The target is a bacterial DNA-binding transcriptional regulator of the MarR family, and the sequence used here may cover only one domain of it.

Target sequence: MKIDNSIKLIGRVREKANDFLLNELKQIGIVDIATSHGDILSTLFKYKECTMTELSNSINKDRSTVTALINKLTKFGYVSSKKDPEDNRSTIIYLTEKGKELEPNFQKISEKLYEKEYQGITDEEKDIFNKILKKIYNNF

The binder is an antibody Fv, with residues numbered sequentially along each chain rather than by an antibody numbering scheme.

Starting design: VH: EVKLVESGGGLVQPGGSLSLSCAASGFTFSSRHMTWVRQPPGKALEWLALIKRDIRDFTTEYSASVKGRFTISRDNSQSILYLQMNALRAEDSATYYCTRSTSSGGLLLYWGQGTTLTVSS VL: DIQMTQSPASLSVSVGETVTITCRATKNIGDDLAWYQQKQGRSPQLLVYAANKLKDGVPSRFSGSGSGTQFSLRINSLQSEDFGNYYCQHYDFDSSTFGGGTKLEIK

The site has a largely helical part, which includes target Y47, T53, E54, N57 and S58 with the loop E49 to T51 between them, and an acidic loop running from target D84 to S90, followed by I92 on a strand. Every structure and binding outcome described here is computed, and none is measured.

In the starting design, heavy-chain residues 53 to 56 of CDR-H2 face target Y47 and E54. Heavy-chain R32 and CDR-H3 meet the acidic loop, and light-chain D32 and Y91 hold target R89. Each candidate is made from the best design so far, called the reference, and is compared with it.

## Candidate 1: heavy-chain S103T

The predicted effect of heavy-chain S103T is strongly negative. In the reference, this CDR-H3 serine donates a hydrogen bond to target D84. Threonine keeps the hydroxyl and adds only a methyl group, yet the complex can no longer be modelled with confidence. Branching next to the backbone may disturb the shape of the loop, though there are no reliable new contacts to confirm this. The serine stays.

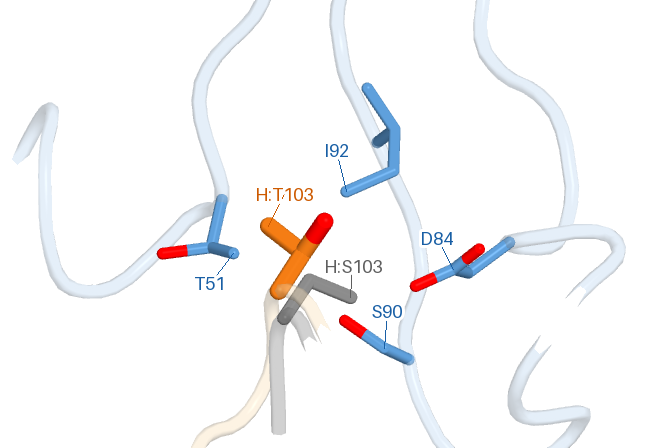
Heavy-chain S103T laid onto the reference pose near target T51, D84, S90 and I92, with the old side chain gray, the new one orange and target residues blue. Only one of the repeated predictions is pictured each time, with dashes for its possible hydrogen bonds; the description keeps to bonds found in a majority of the models.

## Candidate 2: heavy-chain I55V

Heavy-chain I55V has a large negative predicted effect, and the reference is unchanged. The CDR-H2 isoleucine rests against target Y47 and E54. Valine is similarly branched and hydrophobic but one carbon smaller, and with it no dependable binding arrangement emerges. The missing carbon may be needed to fill the space beside the tyrosine ring.

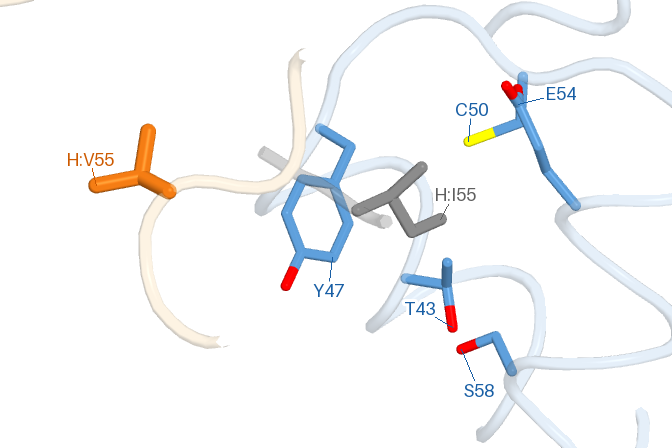
Heavy-chain I55V overlaid on the reference pose, with target T43, Y47, C50, E54 and S58.

## Candidate 3: heavy-chain R32M

For heavy-chain R32M, the predicted effect is negative. The CDR-H1 arginine forms a salt bridge with target E86, whereas the uncharged methionine finds no lasting partner. Heavy-chain R56 also loses its packing and salt bridge with target E54, so the change reaches the other part of the site. A positive charge appears useful here, and R32 is retained.

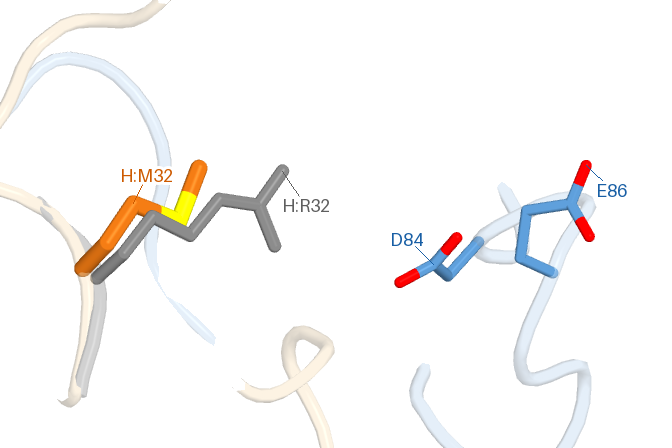
Heavy-chain R32M beside target D84 and E86.

## Candidate 4: heavy-chain R56W

With heavy-chain R56W, the predicted effect is positive. The CDR-H2 arginine lies against target E54 and forms a salt bridge with it. Tryptophan gives up the charge but hydrogen-bonds to the same glutamate and packs against both it and target N57. A broad, rigid ring with an NH donor plausibly covers this helix better than a flexible arginine does. This candidate becomes the reference.

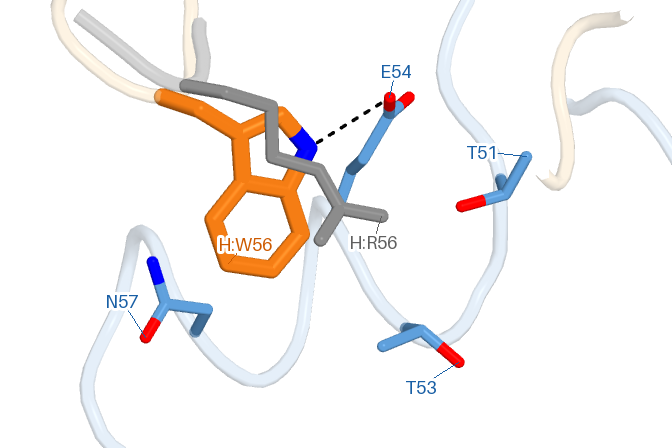
Heavy-chain R56W with target T51, T53, E54 and N57.

## Candidate 5: heavy-chain S104I

Heavy-chain S104I gives a negative predicted effect. The CDR-H3 serine hydrogen-bonds to target D87; isoleucine instead presses against target D87, R89 and S90, while heavy-chain S103 picks up a hydrogen bond to target S90. The wider contact does not pay off, perhaps because a hydrophobic group covers charged and polar atoms without replacing their bonds to water. The edit is dropped.

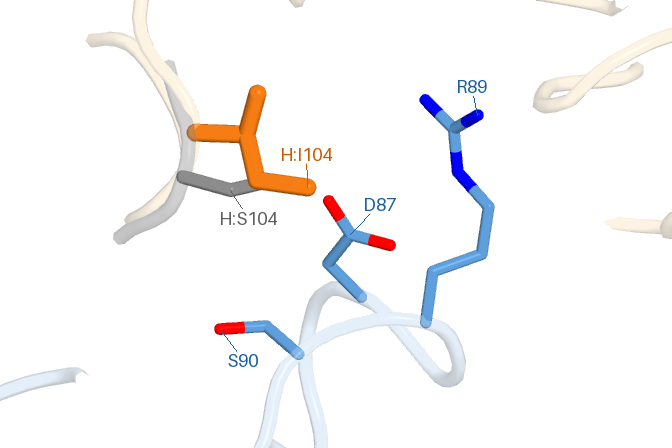
Heavy-chain S104I among target D87, R89 and S90.

## Candidate 6: light-chain Y49L

The predicted effect of light-chain Y49L is about neutral. This framework tyrosine packs against target D87 and N88 and hydrogen-bonds to the backbone of N88. Leucine only grazes target E86, D87 and N88, and light-chain A50 loses contact with target R89. The contacts do not explain why these losses cost so little. With no gain, the reference keeps its tyrosine.

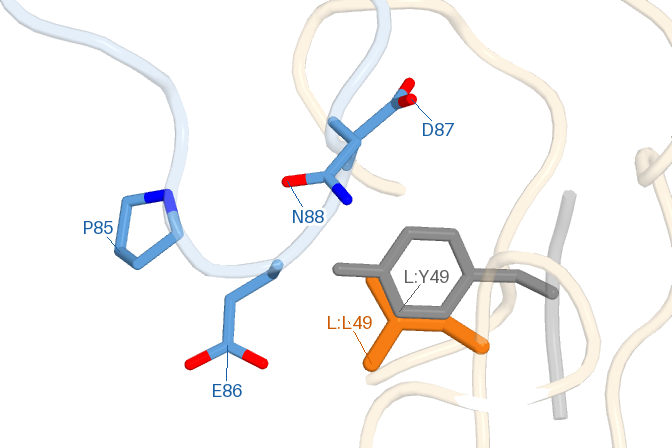
Light-chain Y49L next to target P85, E86, D87 and N88.

## Candidate 7: heavy-chain W56A

Heavy-chain W56A comes out with a negative predicted effect. Alanine cannot keep hold of the target, so the tryptophan's hydrogen bond to target E54 and its packing on E54 and N57 disappear. Elsewhere, heavy-chain I55 gains contact with target C50, and heavy-chain S103 adds hydrogen bonds to target D84 and S90, but these do not compensate. The result supports a direct contribution from the large ring, and W56 remains.

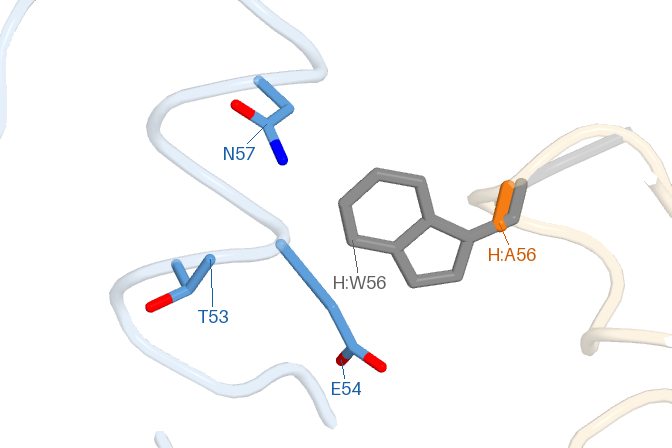
Heavy-chain W56A facing target T53, E54 and N57.

## Candidate 8: heavy-chain L109Y

For heavy-chain L109Y, the predicted effect is positive, making this the new reference. Both leucine and tyrosine pack against target E86 from this CDR-H3 position, and the only other change is that light-chain Y49 no longer packs on target N88. The contacts alone therefore do not account for the gain. A flat, partly polar ring may be a better neighbour for the glutamate than a purely aliphatic side chain.

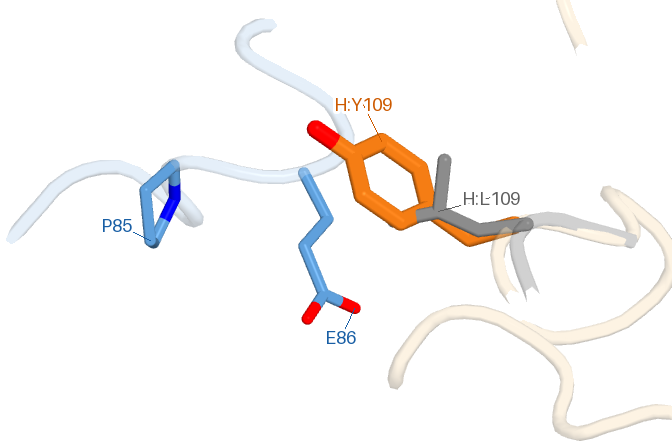
Heavy-chain L109Y beside target P85 and E86.

## Candidate 9: heavy-chain I55M

The predicted effect is strongly negative for heavy-chain I55M, which is discarded. In the current reference, the isoleucine sits against target Y47, E54 and S58. Methionine is hydrophobic and similar in volume, but longer, unbranched and more flexible, and its placement on the target is uncertain. Taken with valine, this suggests that the position depends on a particular shape as well as on hydrophobicity.

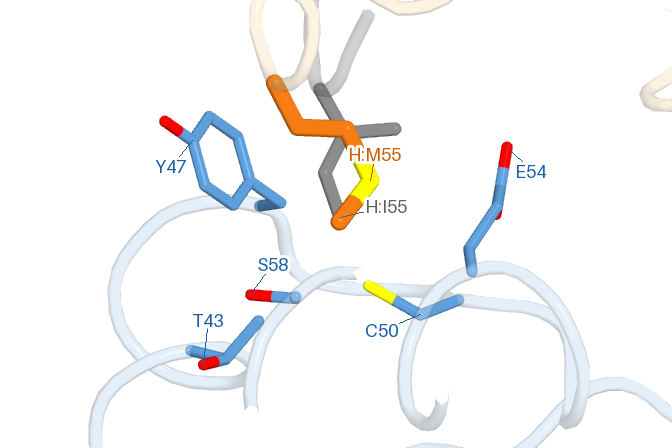
Heavy-chain I55M with target T43, Y47, C50, E54 and S58.

## Candidate 10: heavy-chain D54E

Heavy-chain D54E has a negative predicted effect. Aspartate and glutamate both rest on target Y47, so the difference shows up next door: heavy-chain R53 loses its hydrogen bond to the backbone of target Y47 and its packing on target E54. The extra methylene may shift the CDR-H2 turn enough to misalign that arginine. The shorter aspartate is kept.

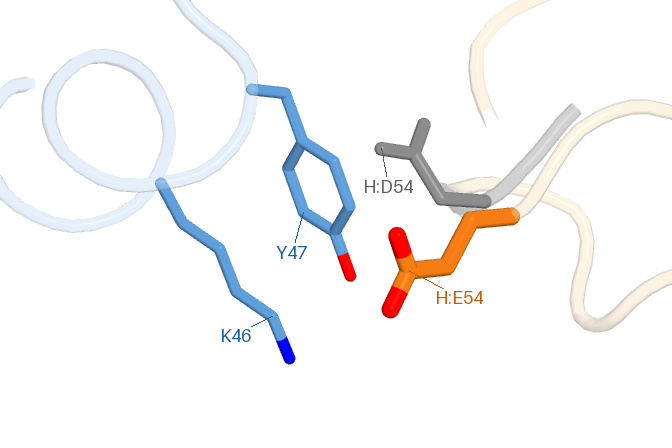
Heavy-chain D54E near target K46 and Y47.

## Candidate 11: heavy-chain Y110R

With heavy-chain Y110R, the predicted effect is essentially nil, and the reference stands. The CDR-H3 tyrosine now makes only marginal contact with target E86, while arginine forms a salt bridge with it. That glutamate already pairs with heavy-chain R32 and R100, so a further positive charge may add little once the cost of ordering and desolvating it is paid.

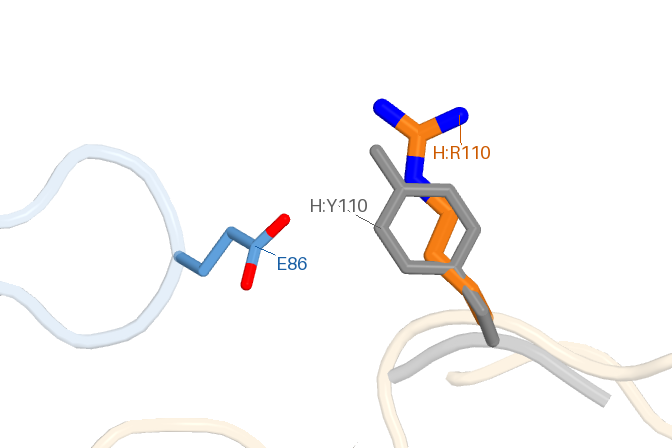
Heavy-chain Y110R and target E86.

## Candidate 12: heavy-chain S103F

The predicted effect of heavy-chain S103F is positive. The serine's hydrogen bond to target D84 gives way to a phenyl ring packed against target E49, C50, T51 and I92. Heavy-chain S104 also switches its hydrogen bond from target D87 to S90. The ring seems to fill a patch between the two parts of the site that serine is too short to cover. Since this much larger residue fits, threonine's poor showing is more likely a matter of branching than of size. F103 is carried forward in the new reference.

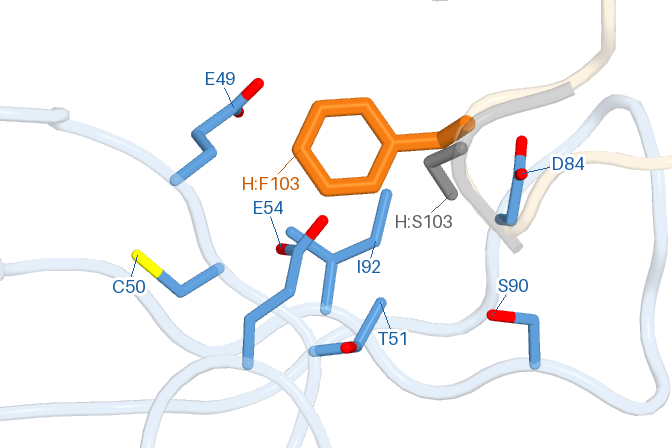
Heavy-chain S103F among target E49, C50, T51, E54, D84, S90 and I92.

## Candidate 13: heavy-chain I55D

Heavy-chain I55D produces a large negative predicted effect. The isoleucine's packing on target Y47 and E54 is lost to a model that offers no trustworthy pose. Aspartate removes hydrophobic surface and would put a negative charge near target E54, where repulsion is likely. As the uncharged valine and methionine also fare badly, loss of the isoleucine's fit is the more general explanation. I55 stays in place.

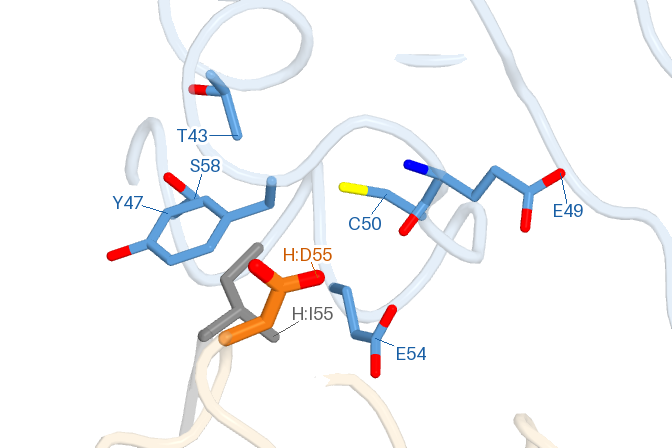
Heavy-chain I55D with target T43, Y47, E49, C50, E54 and S58.

## Candidate 14: heavy-chain F103R

For heavy-chain F103R, the predicted effect is roughly neutral. Arginine gives up the ring's packing on target E49, C50 and T51, but keeps contact with target I92 and forms a salt bridge with E49. Charge pairing appears to offset the lost packing. Both side chains are long and unbranched at the beta carbon, which may be what this position rewards. The reference retains phenylalanine.

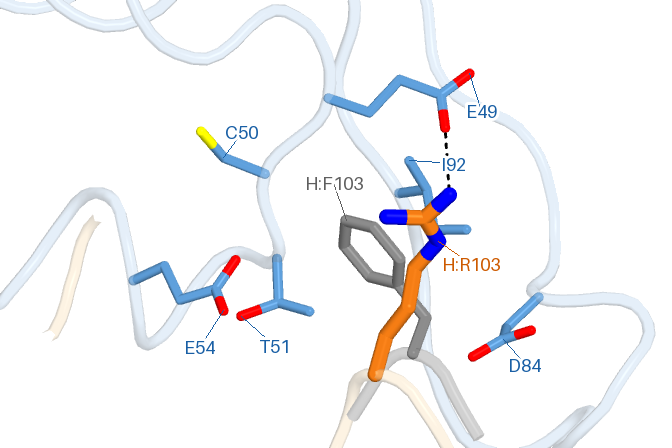
Heavy-chain F103R among target E49, C50, T51, E54, D84 and I92.

## Candidate 15: heavy-chain R100Y

The predicted effect of heavy-chain R100Y is negative. The CDR-H3 arginine forms a salt bridge with target E86; tyrosine hydrogen-bonds to that glutamate and packs against it, while heavy-chain L107 loses contact with target D87. A neutral donor seems an incomplete substitute for the charge, in line with the result at heavy-chain R32. The edit is not kept.

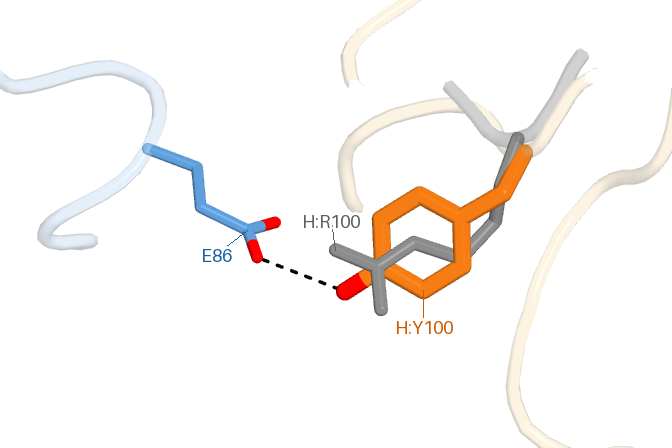
Heavy-chain R100Y beside target E86.

## The resulting design

The best design overall is candidate 12, which carries heavy-chain R56W + L109Y + S103F. Its predicted binding is far better than that of the starting design, and its interface is modelled with confidence.

Final design: VH: EVKLVESGGGLVQPGGSLSLSCAASGFTFSSRHMTWVRQPPGKALEWLALIKRDIWDFTTEYSASVKGRFTISRDNSQSILYLQMNALRAEDSATYYCTRSTFSGGLLYYWGQGTTLTVSS VL: DIQMTQSPASLSVSVGETVTITCRATKNIGDDLAWYQQKQGRSPQLLVYAANKLKDGVPSRFSGSGSGTQFSLRINSLQSEDFGNYYCQHYDFDSSTFGGGTKLEIK

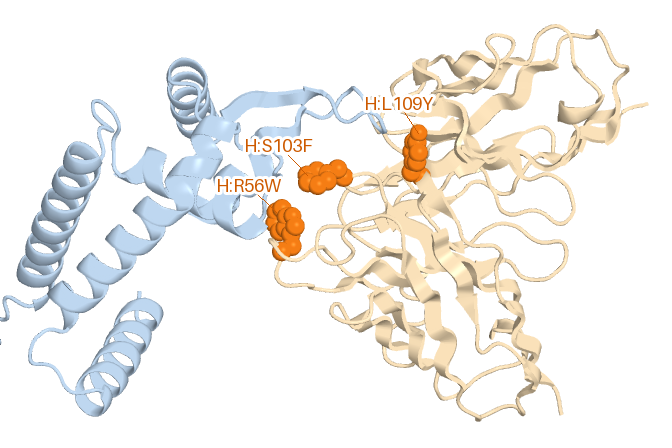
The whole final complex, with the target pale blue, the binder pale orange and the side chains that differ from the start as orange spheres.

## What this target wants

On the helical side, the predictions favor a closely fitted CDR-H2. Heavy-chain I55 against target Y47 and E54 tolerates none of the replacements tried. The short heavy-chain D54 appears to help position R53, which bonds to the backbone of target Y47 and E49 and pairs with E54. At heavy-chain 56, a large aromatic donor covering target T53, E54 and N57 is preferred.

Between the two parts of the site, heavy-chain 103 does best with a side chain that reaches target E49 and I92, either phenylalanine or arginine. At the acidic loop, the predictions favor arginines at heavy-chain 32 and 100 for target E86, tyrosine at heavy-chain 109, and a small polar residue at heavy-chain 104. Light-chain D31 and D32 pair with target R89 and light-chain Y91 hydrogen-bonds to it, though their importance is untested. Light-chain 49 and heavy-chain 110 each accept the substitution tried without benefit.

The predictions argue against removing the charges that hold target E86, placing a bulky hydrophobe at heavy-chain 104, and trimming heavy-chain 56 to alanine. They also caution against assuming that a conservative edit is safe, since heavy-chain I55V, D54E and S103T all lower predicted binding.